The binder covers a largely helical surface of a CdiI immunity protein domain-containing protein from Actinomycetes, where tyrosines, glutamines, an alanine and a loop histidine lie among acidic side chains.

Target: MDMEKIQYLAQAYFHQDYDLEAEEPIQILTEFRDGEPPEVVEELRGAMERVLSSGVCEEELAALWLDRAGACYDPRQDGIEMSVWFRQMIDALV

Starting minibinder, 89 residues: GVEEQIEIVEEIIEIVEDELDNAVRTKLDAQQGKERGEPAEIYDPETGEYIPVDEEHDDVIKEAKKTVRILLEILSILEDILEALEALQ

The predicted pose of the binder on its target:
Amino acid sequence: MDMEKIQYLAQAYFHQDYDLEAEEPIQILTEFRDGEPPEVVEELRGAMERVLSSGVCEEELAALWLDRAGACYDPRQDGIEMSVWFRQMIDALV
Amino acid sequence: GVEEQIEIVEEIIEIVEDELDNAVRTKLDAQQGKERGEPAEIYDPETGEYIPVDEEHDDVIKEAKKTVRILLEILSILEDILEALEALQ
């Protein structure tokens, strides 16, 4: 359920050519918010909020985002911790 | 046997993954074509080329997103089947 929402974001937006979606990775969330139905946006935001509130560690967040969801963008390459990245994504969907 | 069934499911997974990639490429190319003012196109897997359509870019993008969602659901089911088959070995 929640994994499906995050997987859709990762596969449709953070694919191998994600740098063509927007100039900066966080702007891809703006694209998602503006281009998806409001209920889809809220479902994704809620899913990510629940993941963070579950208390998973950095390694588990990285596995969720990179391995399970299949995102091609690793925020750690930019010095961004996974929990910070999830918070940035959540905040961008408001 | 189970081994043959696993190989068939793995092959179907590869096909679904290729179609997923095609849908994502269609979405991206339609977005870029819209920004550049080019005619809307869709990916034709039969020829490996893009063909023009009489649709708005937004409609092409919408259908591609829907296709991605459907293919991800199918892929999830196939991966569950594969896991169940591997547990029988």

All structures and outcomes here are computed predictions, with none measured in an experiment. Each mutant is made from the incumbent, the best design so far, initially the starting sequence. Replacements are always in the binder, and the residues they touch belong to the target.

Problem. Q31 in helix 1 hydrogen-bonds to target E21 and E31, while L72 in helix 2 rests against Q7, Y8 and Q11. Do Q31→Y and L72→N affect binding at all?

Solution. Yes, they greatly weaken predicted binding. No reliable pose emerges. Losing leucine's nonpolar surface may contribute, but the two effects cannot be separated.

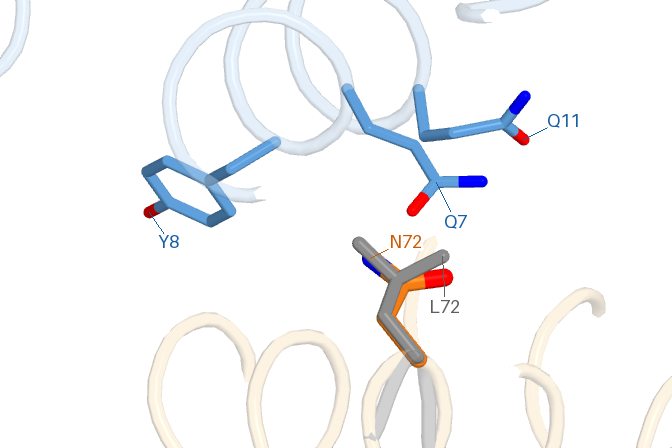
L72→N overlaid on the earlier pose near Q7, Y8 and Q11, with the old side chain gray, the new orange and target residues blue. These views use one predicted model apiece and draw its polar contacts as dashes; the text follows the consensus of the predictions, so the two can differ.

Problem. V24 in helix 1 touches target H15, and Q31 bonds to E21 and E31. Do V24→K and Q31→L make a better binder?

Solution. No, a far worse one is predicted. Its placement is uncertain, so contacts cannot tell us why.

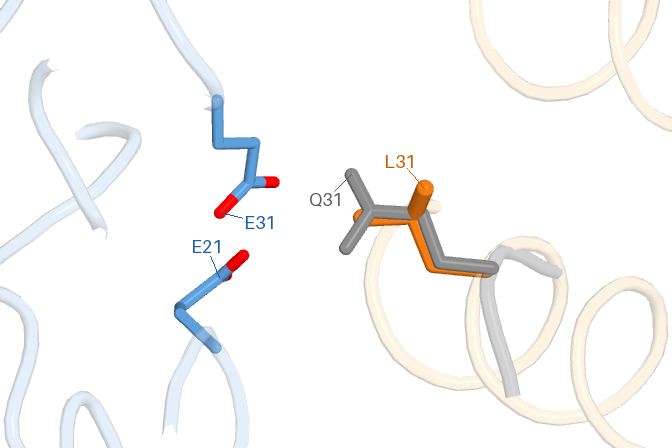
Q31→L overlaid on the earlier pose, beside target E21 and E31.

Problem. Claim: V24→S, replacing the valine against target H15, leaves binding about equal. True or false?

Solution. False; modelled binding is much worse. The mutant has no dependable pose, perhaps because small, polar serine cannot supply valine's packing.

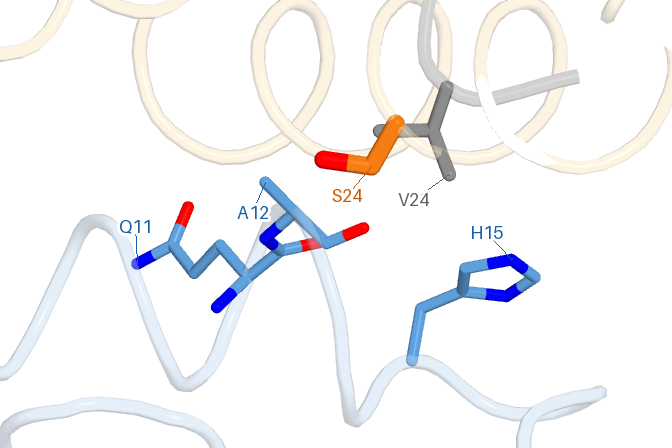
V24→S with target Q11, A12 and H15.

Problem. K27 in helix 1 bonds to the target's A12 backbone, touches Y13 and forms salt bridges with E21 and E31. Q32 grazes target L20. Rate K27→S with Q32→V as positive, negative or null for affinity.

Solution. Strongly negative, by prediction. No convincing complex forms, possibly because serine offers neither lysine's charge nor its reach, though Q32→V may share the blame.

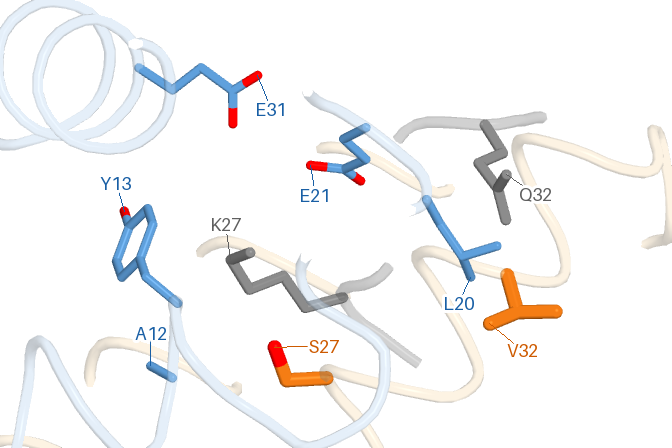
K27→S and Q32→V with target A12, Y13, L20, E21 and E31.

Problem. Q31 bonds to target E21 and E31, and Q32 brushes L20. Will a mutant with Q31→Y and Q32→F bind worse?

Solution. Yes, far worse in the model. The pose is unresolved; adjacent aromatic rings may be hard to accommodate.

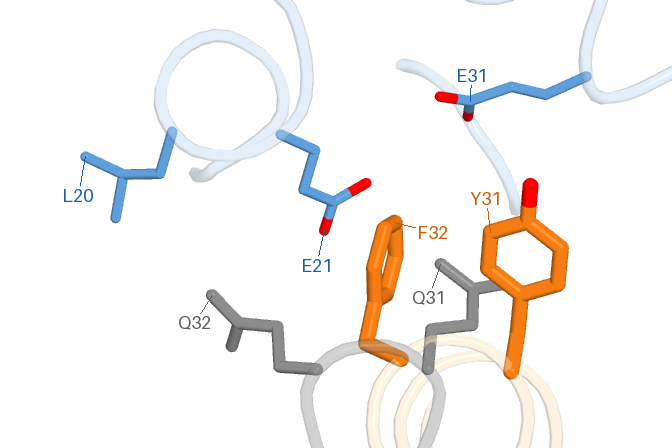
Q31→Y and Q32→F with target L20, E21 and E31.

Problem. K65 in helix 2 bonds to target Y13 and the G35 backbone, and lies against E36 in a salt bridge. A colleague thinks K65→T binds more poorly. Do you agree?

Solution. The prediction backs your colleague by a wide margin. No trustworthy pose remains. Short, neutral threonine probably cannot reach those partners or complement their charge.

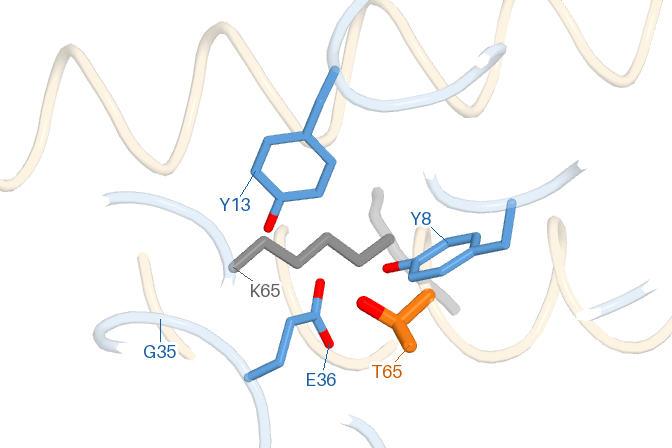
K65→T with target Y8, Y13, G35 and E36.

Problem. K27 engages target A12, Y13, E21 and E31. Does K27→Y do anything to binding?

Solution. Yes, it sharply weakens computed binding. Tyrosine keeps the backbone bond and touches A12, but the salt bridges vanish. The pose shifts, separating binder V24 from target H15 and binder Q31 from target E31. New contacts, including binder L28 against H15, apparently do not compensate.

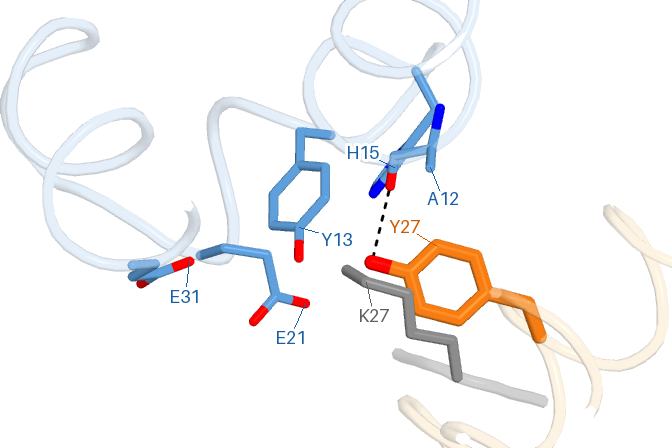
K27→Y with target A12, Y13, H15, E21 and E31.

Problem. V24 leans on target H15. Does V24→N improve the binder?

Solution. No, it is predicted to be much worse. As with serine, no clear pose appears, suggesting that a short polar group substitutes poorly for valine.

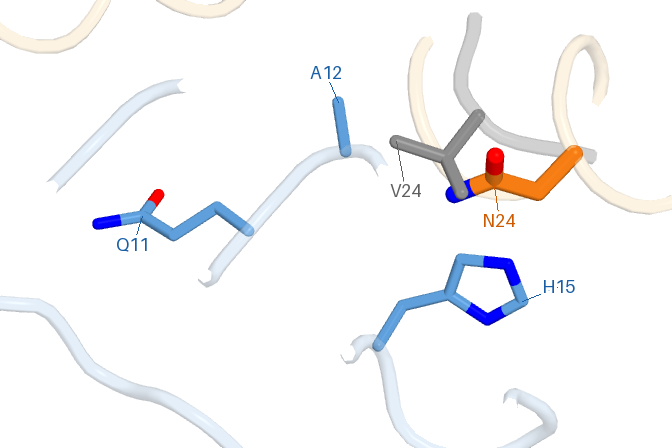
V24→N with target Q11, A12 and H15.

Problem. V24 meets target H15, and Q31 meets E21 and E31. Claim: the mutant with V24→K and Q31→Y binds about as well as the incumbent. True or false?

Solution. False; expected binding is far weaker, with no settled pose. Every mutant containing Y31 has fared badly, though none tests it alone.

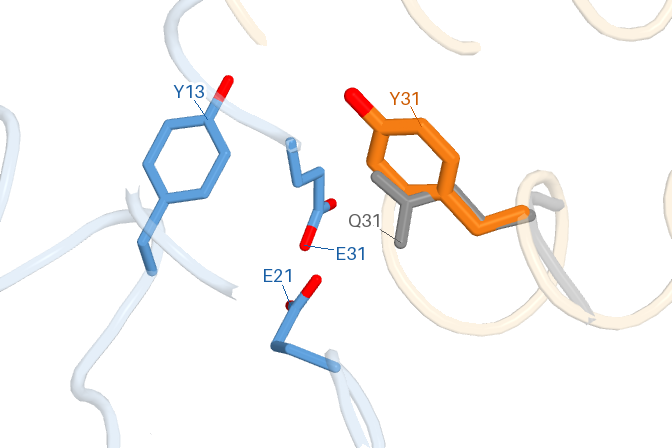
Q31→Y overlaid on the earlier pose, near target Y13, E21 and E31.

Problem. V24 touches target H15, while K27 contacts A12 and Y13 and pairs with E21 and E31. Is V24→K with K27→L positive, negative or null for affinity?

Solution. Strongly positive in the prediction, and this mutant becomes the incumbent. K24 lies along target Q11 and hydrogen-bonds to it, while L27 covers A12. The pose shifts: binder L28 moves from target L20 to H15 and Q16, and binder Q31 gains a bond to H15 while losing E31. Leucine plausibly suits alanine's small nonpolar surface. Neither replacement earns the credit alone, and K24's earlier showings suggest that its neighbours matter.

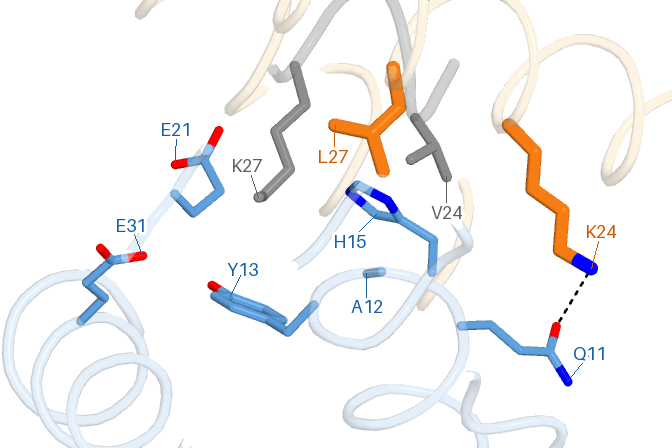
V24→K and K27→L with target Q11, A12, Y13, H15, E21 and E31.

Problem. E73 in helix 2 forms a salt bridge with target K5 and sits near the like-charged E43. Will the E73→D mutant bind worse?

Solution. No, predicted binding is about equal, and the incumbent stays. Aspartate keeps the bridge but lies near target E4, so the charge balance probably changes little.

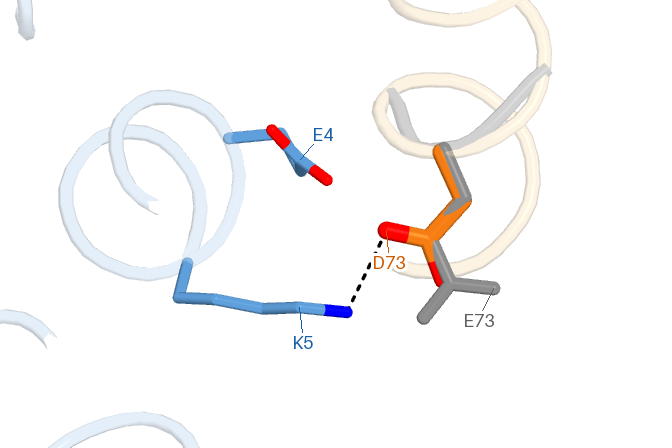
E73→D with target E4 and K5.

Problem. L28 in helix 1 rests on target H15 and Q16. Your colleague expects L28→Y to weaken binding. What is your opinion?

Solution. Modelled binding is comparable, and the replacement is not kept. Tyrosine retains H15 and bonds to the Q11 backbone, while binder K24 and L72 lose their packing against Q11. Gains and losses may cancel.

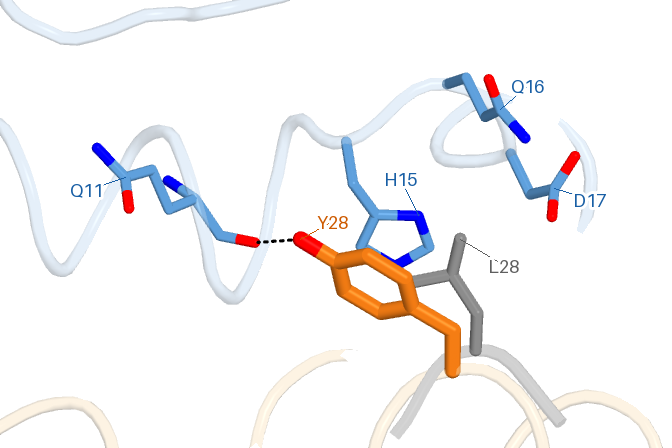
L28→Y with target Q11, H15, Q16 and D17.

Problem. L72 sits against target Q7, Y8 and Q11. Does L72→E change binding at all?

Solution. Yes, predicted binding drops steeply, leaving no credible pose. Glutamate likely spoils nonpolar packing while bringing negative charge near target E4.

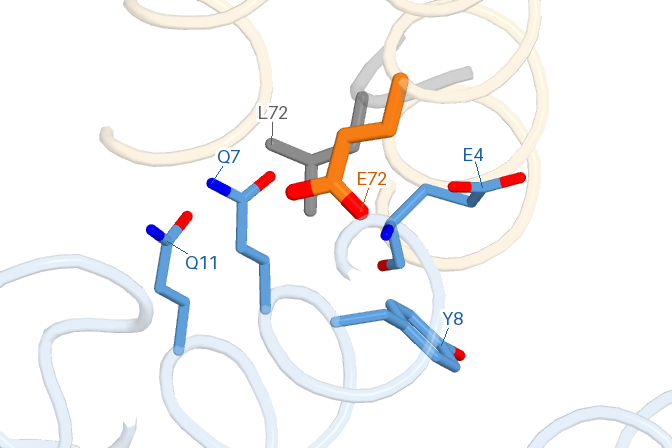
L72→E with target E4, Q7, Y8 and Q11.

Problem. K24 bonds to and lies along target Q11, and V68 in helix 2 touches Y8. Do K24→R and V68→I make a better binder?

Solution. No, the computed result is much the same, so the incumbent holds. Arginine only skims Q11, and isoleucine stays on Y8. Both preserve their chemical class, which may explain the tolerance.

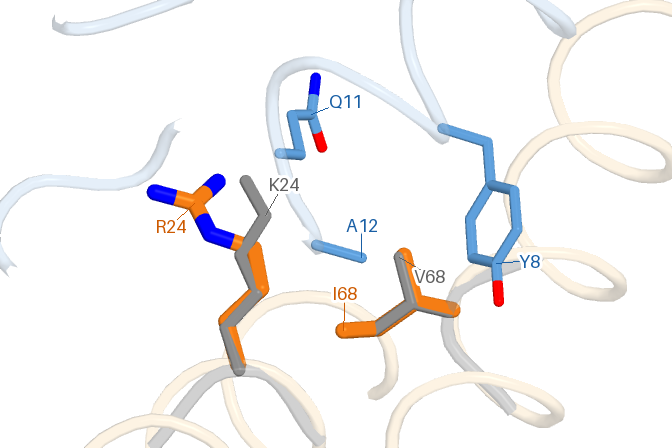
K24→R and V68→I with target Y8, Q11 and A12.

Problem. Q31 now bonds to target H15, and D80 in helix 2 grazes M1. Claim: Q31→S with D80→K binds about as well as the incumbent. True or false?

Solution. True, as modelled, and neither is carried forward. Serine bonds to target E21 instead, and K80 scarcely reaches D2. The hydrogen bond to H15 seems dispensable.

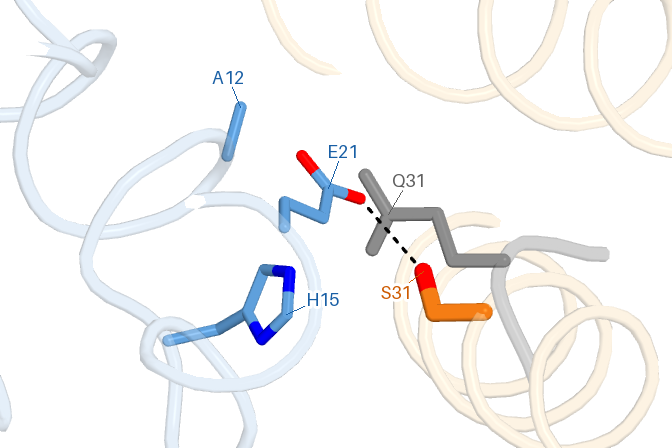
Q31→S with target A12, H15 and E21.

Problem. R69 in helix 2 lies against target Y8 and V40, and D80 brushes M1. Rate R69→W with D80→Y as positive, negative or null.

Solution. Strongly negative for predicted affinity. Tryptophan touches K5, Y8 and V40, while Y80 finds no steady partner. Binder K65 loses its backbone bond to Y8, and L72 loses Q11. The bulky ring may disturb helix 2, or arginine's charge may be missed, though W69 is not tested alone.

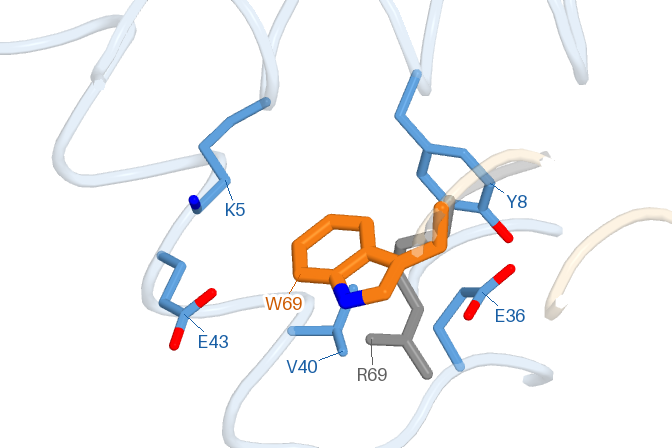
R69→W with target K5, Y8, E36, V40 and E43.

Problem. Q31 hydrogen-bonds to target H15. Is the Q31→L mutant going to bind worse?

Solution. No, it is predicted to bind better and becomes the incumbent. Leucine nestles against H15 and E21. Binder E35 now touches target L20, and K65 gains contact with A12 and a salt bridge to E21. Packing seems to serve better here than the hydrogen bond. The earlier mutant with K24 and L31 fared badly and differs only in retaining K27, so this combination appears to depend on L27.

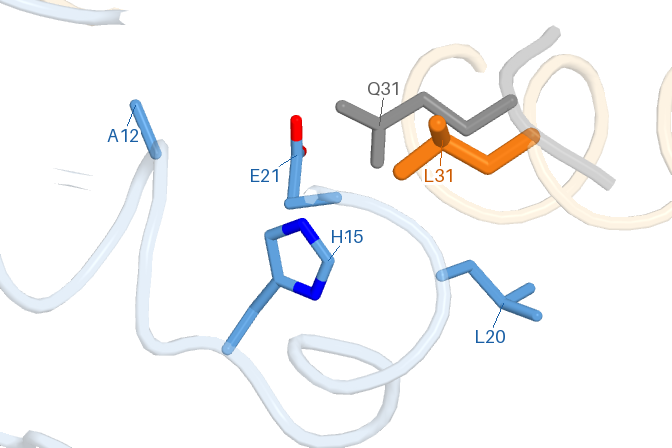
Q31→L with target A12, H15, L20 and E21.

The best design overall carries V24→K, K27→L and Q31→L. Its interface is confidently modelled, and it is predicted to bind far better than the start.

Its sequence: GVEEQIEIVEEIIEIVEDELDNAKRTLLDALQGKERGEPAEIYDPETGEYIPVDEEHDDVIKEAKKTVRILLEILSILEDILEALEALQ

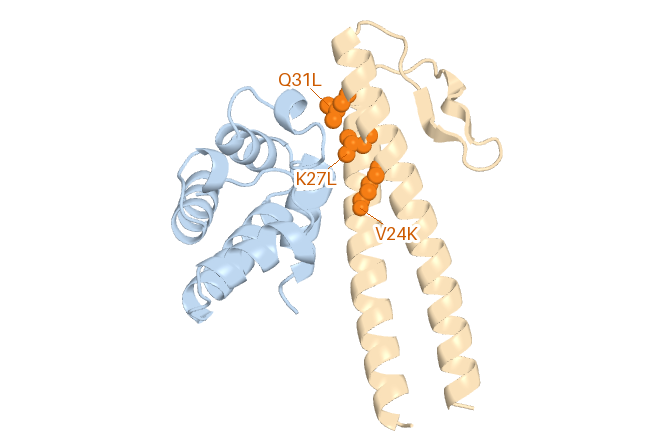
The whole complex, with the target pale blue, the binder pale orange and side chains that differ from the start as orange spheres.

On binder helix 1, the predictions favor leucines at 27, 28 and 31, covering target A12, the H15 loop and E21, together with a long, basic residue at 24 beside Q11. These positions are best chosen as a group. On helix 2, they favor lysine at 65 near target E21 and E31, valine or isoleucine at 68 against Y8, arginine at 69 by Y8, E36 and V40, and leucine at 72 across Q7, Y8 and Q11. Either acidic residue at 73 can pair with target K5, and tyrosine is tolerated at 28.

The predictions argue against threonine at 65 and glutamate at 72 and, in the starting design, against short polar residues at 24 or tyrosine at 27. Aromatic rings at 31 and 69 also look risky, although they appear only alongside other replacements.